# Editing a minibinder against an ACB domain-containing protein

The target was an ACB domain-containing protein from seed plants (Spermatophyta).

Target sequence: MALKEEFEEHVDKAKTLPESKLTDDNKLKLYGLYKQATGGSISDTTVPAMFDNLKEKAKWNAWKAVEWKSQEEARKDYITMVKQLLAAAAASSSR

Starting minibinder: NLYDDGLSEEDRYYPIFAELLKELIENPDLSEDEIMDVAERLKSQFSSPILKEVFIGDAREIVEILRELRRAAQ

Co-folded model of the target and the binder:
Amino acid sequence: MALKEEFEEHVDKAKTLPESKLTDDNKLKLYGLYKQATGGSISDTTVPAMFDNLKEKAKWNAWKAVEWKSQEEARKDYITMVKQLLAAAAASSSR
Amino acid sequence: NLYDDGLSEEDRYYPIFAELLKELIENPDLSEDEIMDVAERLKSQFSSPILKEVFIGDAREIVEILRELRRAAQ
Repeated sequence: MALKEEFEEHVDKAKTLPESKLTDDNKLKLYGLYKQATGGSISDTTVPAMFDNLKEKAKWNAWKAVEWKSQEEARKDYITMVKQLLAAAAASSSR
Repeated sequence: NLYDDGLSEEDRYYPIFAELLKELIENPDLSEDEIMDVAERLKSQFSSPILKEVFIGDAREIVEILRELRRAAQ
């Protein structure tokens, strides 16, 4: 399976993660990797101002944290993180 | 959807940021480094690494504003 196709599959799988695995930190990390994998350069966006919405600032900063990654690395890391969260969720429900 | 939900730490963010602003009001002669030291201590109250980075970014913006105000006063 090509990396882009596998990435898109895991974007869909991430929608099935239970709320218990979607902490603020996990959601923001997945968002940052998603933007790095699919977005243009973060340098083309406006840096959030202090009084901007906290959620939007957090999302931008999550993307900023991974801006050094290539699109390919971001796709791989996104897939890995979703697999890990799905495995943790399955272990919790099965025993 | 997945990324549009609220943040669980949102109710804690602004009170902690207000603590930073209170320090600056009560100590108007703090250096830029001292301000960032206060911010580093306060950020430990968040569990999210991303919110820590948001907080430090906001603190840096405060430092930039104070730098300009201090230049204008000289």

All structures and binding changes here came from a computational model judging predicted interfaces, and none was measured.

Candidate 1. With p.Tyr3Phe/p.Ser44Glu/p.Val63Ala in place, the binder was predicted to bind about as well as the starting design. Binder Tyr3, in the N-terminal loop, had rested on target Leu30 and Tyr31 and hydrogen-bonded to Tyr78. Phenylalanine, lacking the hydroxyl, lay against target Lys27, Leu28, Tyr31, Lys55 and Lys59. Positions 44 and 63 made no lasting contact. Binder Ser48 gained a hydrogen bond to target Asp25, while binder Asp4 lost its salt bridge to Lys59. The start remained the working design.

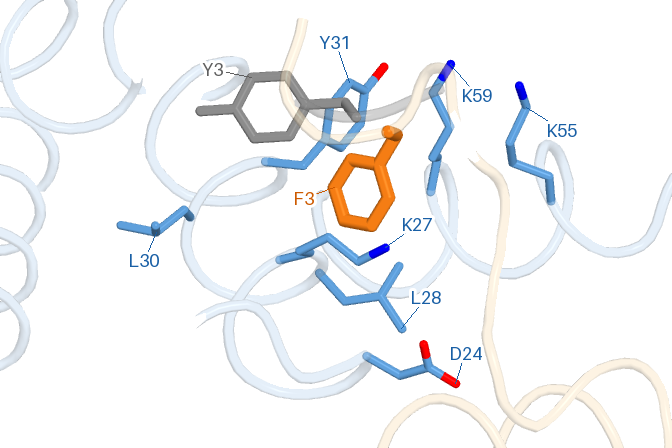
The p.Tyr3Phe edit near target Leu30, Tyr31 and Lys59, with the old side chain gray, the new one orange and target residues blue. Dashes in these pictures mark polar contacts in a single prediction; the description keeps to bonds found in a majority of the models.

Candidate 2. The p.Asp5Met edit came out ahead of the working design in predicted binding. In the same loop, aspartate had only grazed target Lys27 and Lys55, whereas methionine settled against Lys27. A lysine offers a hydrocarbon stem as well as a charged tip, and a flexible nonpolar side chain may have made better use of it. Met5 was carried forward.

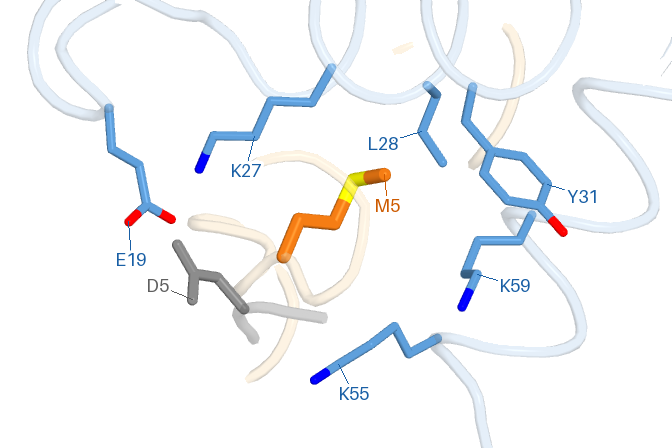
The p.Asp5Met edit with target Lys27, Leu28, Tyr31 and Lys55.

Candidate 3. Applied to the working design, p.Gly6His/p.Phe17Arg/p.Val54Asp strongly disfavored predicted binding. No reliable pose emerged, so the new contacts were unknown. Binder Gly6 had made a backbone hydrogen bond to target Lys27, Phe17 in helix 1 had brushed Met50, and Val54 in helix 3 had sat against Lys57, Ala58 and Asn61. Burying a charge at position 54 could have been costly, but no edit could be singled out, and all were dropped.

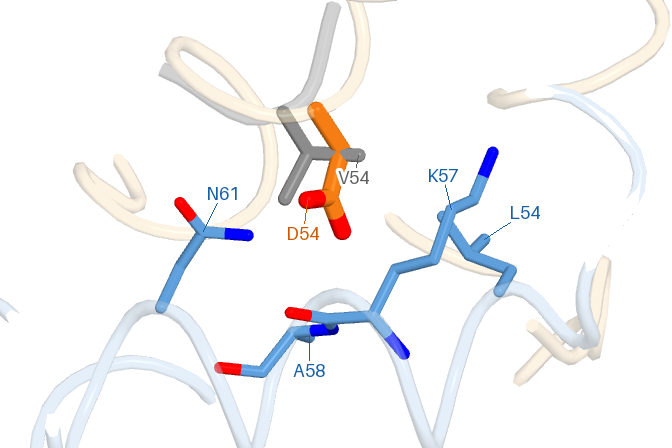
The p.Val54Asp edit, laid onto the earlier design's pose, with target Leu54, Lys57, Ala58 and Asn61.

Candidate 4. When p.Tyr3Phe was introduced alone, the modelled complex was about as tight as before. The ring still met target Leu30 and Tyr31, but lost its contact with Tyr34, the hydrogen bond to Tyr78 and a backbone hydrogen bond to Lys59. These apparently contributed little. The working design kept Tyr3.

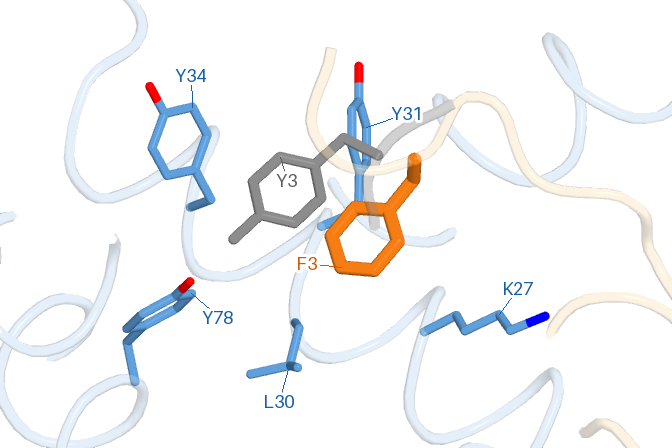
The p.Tyr3Phe edit with target Leu30, Tyr31, Tyr34 and Tyr78.

Candidate 5. The p.Tyr3Met variant was assessed next, and its predicted binding was on par with the working design's. Methionine held none of tyrosine's contacts steadily. Even the ring thus seemed dispensable, a reminder that a residue with many contacts need not be an anchor. The edit was not kept.

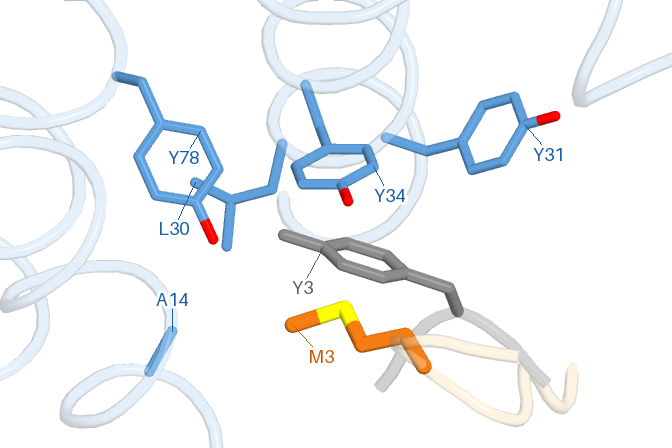
The p.Tyr3Met edit with target Leu30, Tyr31, Tyr34 and Tyr78.

Candidate 6. For p.Glu9Lys, predicted affinity decreased. Binder Glu9 had made a backbone hydrogen bond to target Asp24 despite their like charges, and lysine lost steady contact instead of forming a salt bridge. The loop also shifted: binder Gly6 traded target Lys27 for Asp24, Leu7 left Leu28, and Ser8 lost its backbone bond to Asp24. This disturbance probably outweighed binder Asp4's new bonds to target Lys27 and Lys55. Glu9 stayed.

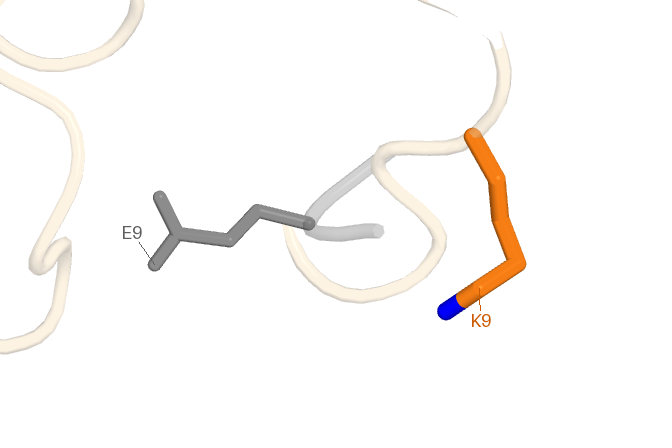
The p.Glu9Lys edit, with the old binder laid onto the new pose and no target residue close enough to draw.

Candidate 7. With p.Pro49Glu in place, the binder was expected to bind better. Proline, at the start of helix 3, had leaned on target Asp25. Now the backbones of binder Glu49 and Ile50 hydrogen-bonded to Asp25, as did Ser48, though Ile50 lost contact with target Asn61. Proline has no backbone NH, so replacing it plausibly let the helix's first turn cradle the carboxylate. Glu49 joined the working design.

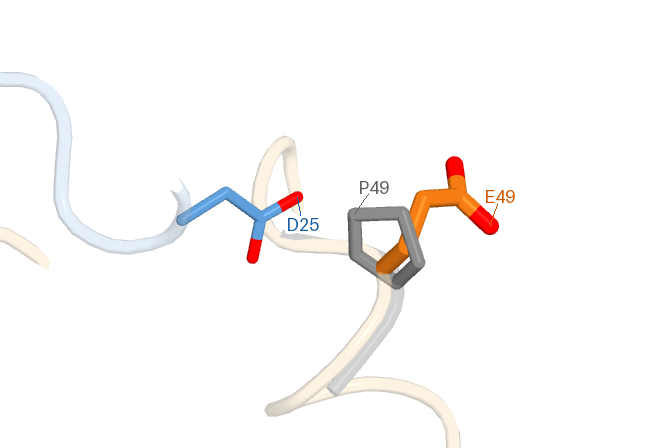
The p.Pro49Glu edit with target Asp25.

Candidate 8. The p.Asp58Thr edit finished far behind the working design in predicted binding. Binder Asp58, in helix 3, had touched target Met50 and formed a salt bridge with Lys57, while threonine managed only a hydrogen bond to Lys57. Binder Phe17 and Glu61 also lost contacts with Met50. New contacts from binder Leu7 and Tyr14 to target Leu54, and Ile65 to Met50, did not compensate. The charge pair likely held this region in register, and Asp58 stayed.

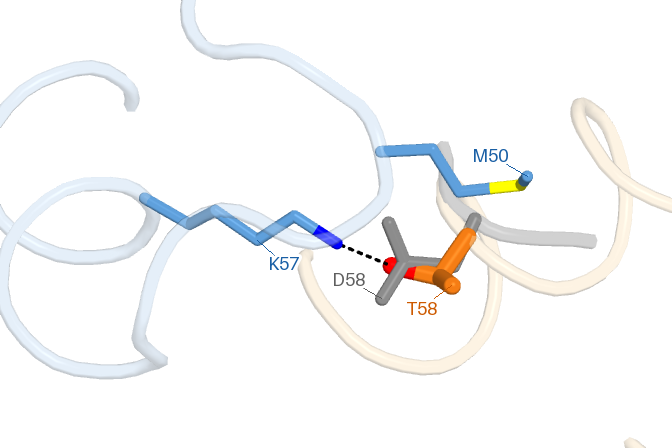
The p.Asp58Thr edit with target Met50 and Lys57.

Candidate 9. Applied together, p.Ser8Arg/p.Asp58Gln/p.Glu61Tyr disfavored predicted binding. In the loop, arginine gave up serine's side-chain bond to target Asp24 and reached the backbones of Glu19, Ser20 and Leu22, but neared positively charged Lys27. Binder Gln58 bonded to the target Met50 backbone and touched Lys57 without a salt bridge. Binder Tyr61 still touched Met50 but lost glutamate's bond to that backbone and its contact with Ala49. Losing the salt bridge again fitted candidate 8, although blame could not be apportioned. None was kept.

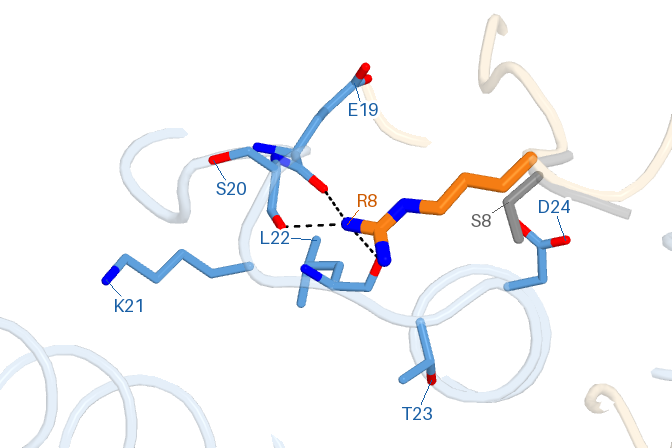
The p.Ser8Arg edit with target Glu19, Ser20, Leu22 and Asp24.

Candidate 10. When p.Tyr3His/p.Gly6Asp/p.Gly57Asn was introduced, the modelled complex was tighter. Binder His3 kept target Tyr31 and made a backbone bond to Lys59, releasing Leu30, Tyr34 and Tyr78. Binder Asp6 retained glycine's backbone bond to target Lys27 and added a salt bridge to Lys55, plus a backbone bond to like-charged Glu19. In helix 3, Asn57 hydrogen-bonded to target Asn61, where glycine had made no steady contact. Binder Leu2 and Met5 also reached target Tyr31, and Met5 gained Leu28 while leaving Glu19. Any of these might have helped, and all three edits were carried forward.

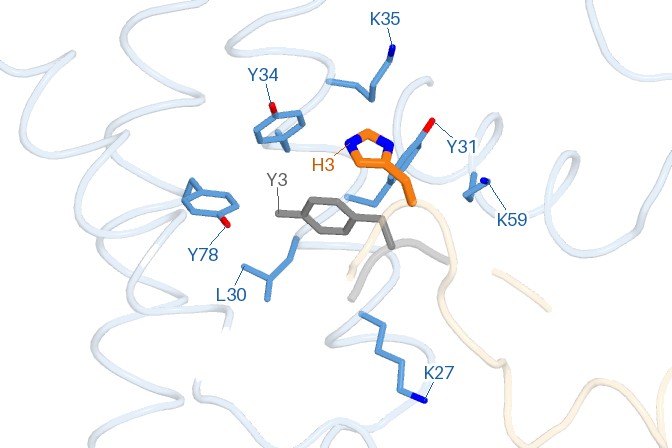
The p.Tyr3His edit with target Leu30, Tyr31, Tyr34, Lys59 and Tyr78.

Candidate 11. The p.Ile35Val variant bound, in prediction, on par with the working design. Neither side chain at this helix 2 position engaged the target, and losing one methylene apparently mattered little. Ile35 remained.

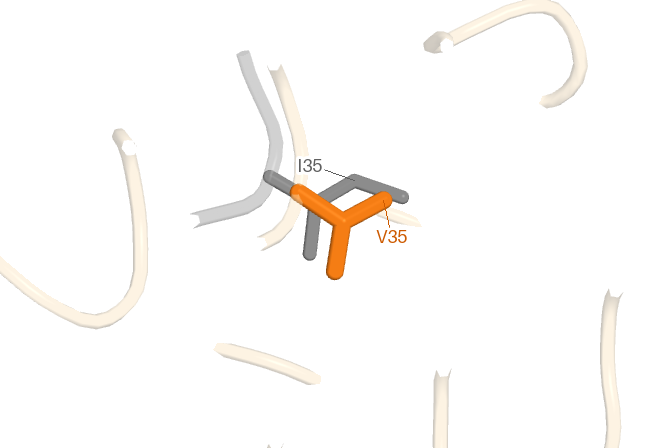
The p.Ile35Val edit, with no target residue close enough to draw.

Candidate 12. For p.Asp11Pro, predicted affinity roughly matched the working design's. Neither residue had a lasting target contact. Proline often breaks helices, but was perhaps tolerated because it lay in the first turn of helix 1. It was not adopted.

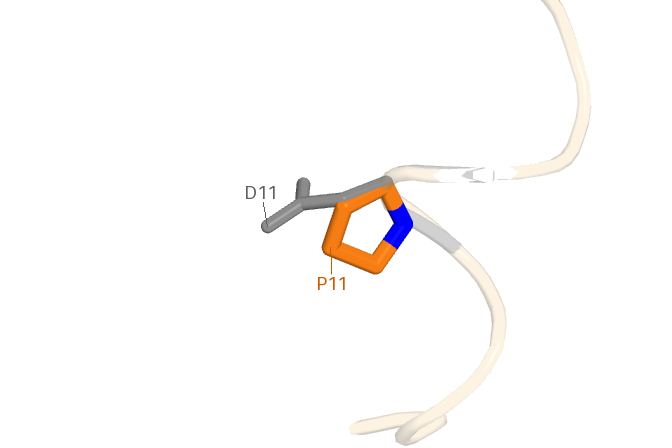
The p.Asp11Pro edit, with no target residue near enough to show.

Candidate 13. With p.Ile50Trp in place, the binder was expected to bind worse. Isoleucine, early in helix 3, had nestled among target Leu28, Ala58 and Ala62. Tryptophan left Ala62, spread to Leu54 and hydrogen-bonded to Asp24. Binder Glu53 gained contact with target Asn61, but the Ser48 bond to target Asp25, the Asp6 salt bridge to Lys55 and the Met5 contact with Lys59 vanished. The large ring probably displaced its neighbors, and Ile50 stayed.

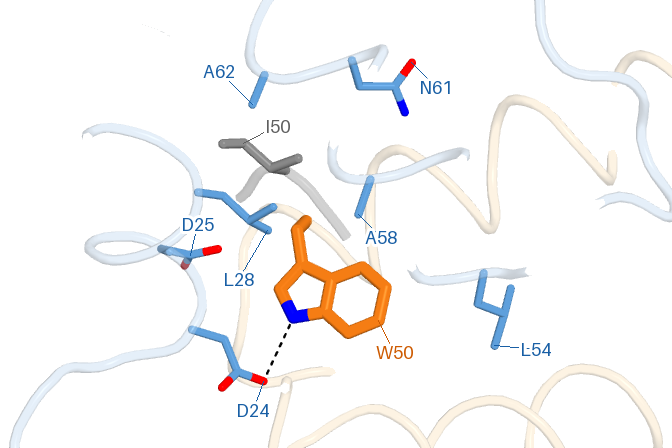
The p.Ile50Trp edit with target Asp24, Leu28, Leu54, Ala58 and Ala62.

Candidate 14. The p.Pro15Arg edit came out about level with the working design in predicted binding. This helix 1 position made no steady target contact either way. Binder Leu7 gained target Leu54 and His3 lost Tyr31, with no evident net effect. Pro15 was retained.

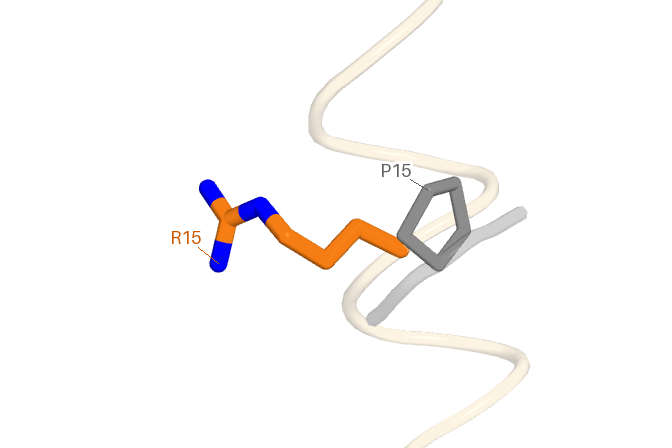
The p.Pro15Arg edit, with no target residue within drawing range.

Candidate 15. Applied to the working design, p.Leu7Phe/p.Glu10Lys/p.Phe17Leu strongly disfavored predicted binding. Binder Phe7 kept leucine's contacts with target Asp24, Leu28 and Lys55 and added Ala58. In helix 1, Glu10 had rested on target Leu54 and paired with Lys55, whereas lysine merely skimmed Leu54. Binder Leu17 no longer reached target Met50, and Asp6 lost its own salt bridge to Lys55. Removing both acidic partners of that lysine was a plausible cause, though not an isolated one. The edits were discarded.

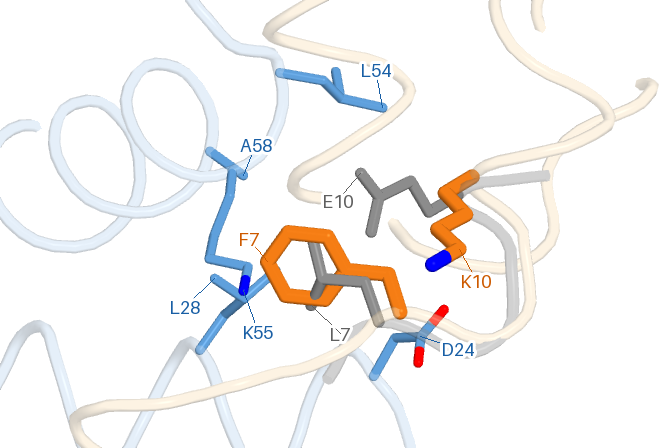
The p.Leu7Phe and p.Glu10Lys edits with target Asp24, Leu28, Leu54, Lys55 and Ala58.

Candidate 16. When p.Ser48Arg was introduced, the modelled complex was far weaker, and no trustworthy pose was found. Binder Ser48, just before helix 3, had hydrogen-bonded to target Asp25. Arginine might seem a natural partner for aspartate, but its bulk may not have fitted this close junction. Ser48 stayed.

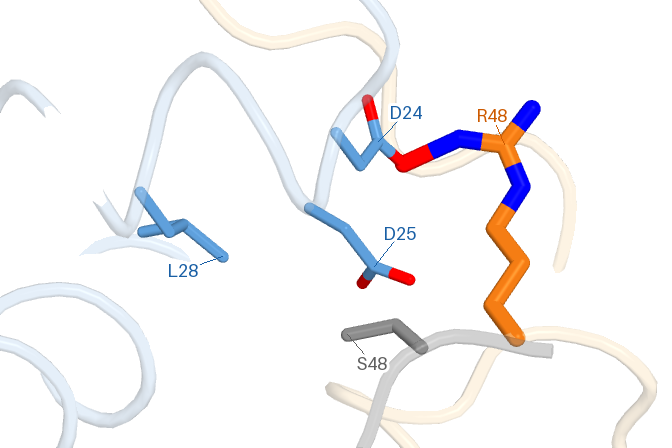
The p.Ser48Arg edit with target Asp24, Asp25 and Leu28.

Candidate 17. The p.Ile65Met variant's predicted binding was on par with the working design's. Both side chains only brushed target Met50 from helix 3, suggesting a permissive rim position. Ile65 remained.

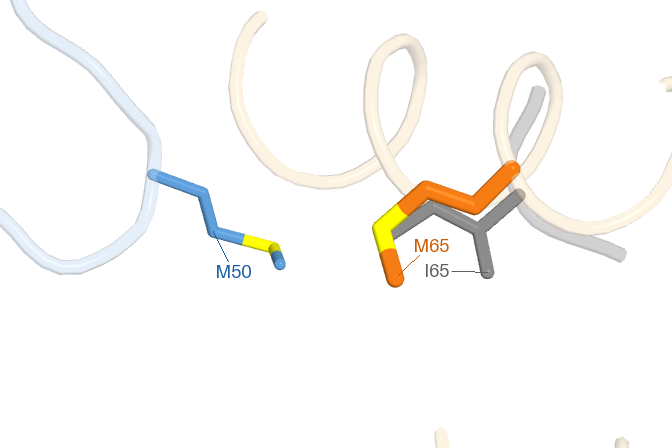
The p.Ile65Met edit with target Met50.

Candidate 18. For p.Ile62Val, predicted affinity was essentially matched. Valine preserved this helix 3 position's contact with target Met50, so isoleucine's extra carbon seemed unnecessary. The working design was left unchanged.

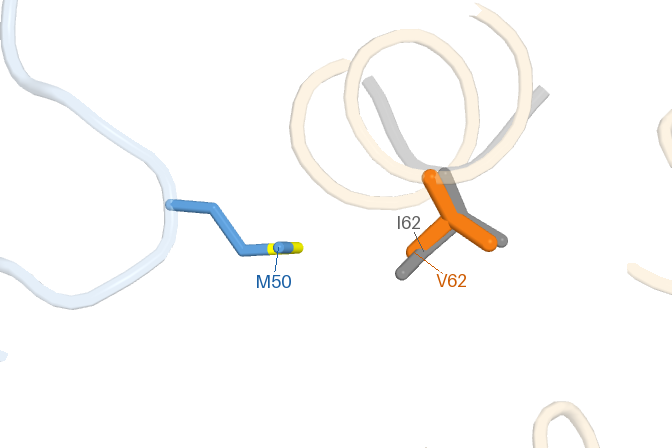
The p.Ile62Val edit with target Met50.

The best design overall was candidate 10, which carried p.Tyr3His/p.Asp5Met/p.Gly6Asp/p.Pro49Glu/p.Gly57Asn. It had a confidently modelled interface and was predicted to bind far better than the start.

Final sequence: NLHDMDLSEEDRYYPIFAELLKELIENPDLSEDEIMDVAERLKSQFSSEILKEVFINDAREIVEILRELRRAAQ

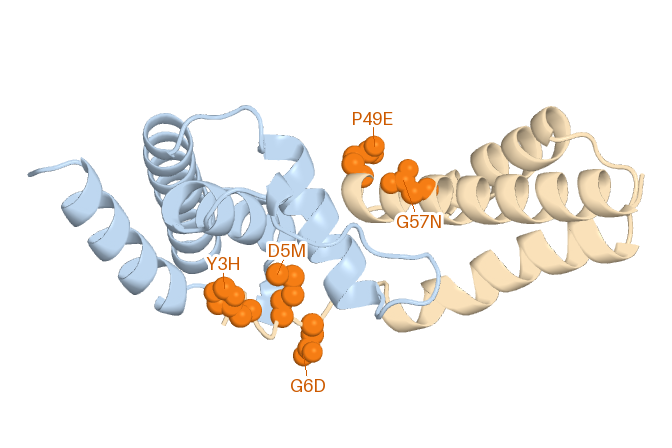
The whole final complex, with the target pale blue, the binder pale orange and side chains that differ from the start as orange spheres.

Against this target, the predictions favored a small hydrogen-bonding serine at binder position 48 and a free backbone NH at 49, both serving target Asp25. They favored a compact hydrophobe at 50 for target Leu28, Ala58 and Ala62, methionine at 5 along target Lys27, and aspartate at 58 for target Lys57. Acids at binder 6 and 10 faced target Lys55, and Asn57 met target Asn61, although these were never tested singly. Nor were binder Val54, against target Ala58, or Phe17, against Met50. Binder Tyr13, Tyr14 and Leu51 covered target Leu54 and went unedited.

The predictions argued against bulk at binder 48 or 50, loss of the charge at 58, and lysine at 9, where the loop's hold on target Asp24 seemed to matter more than charge matching. Positions 3, 11, 15, 35, 62 and 65 tolerated the single substitutions tried, without predicted gain.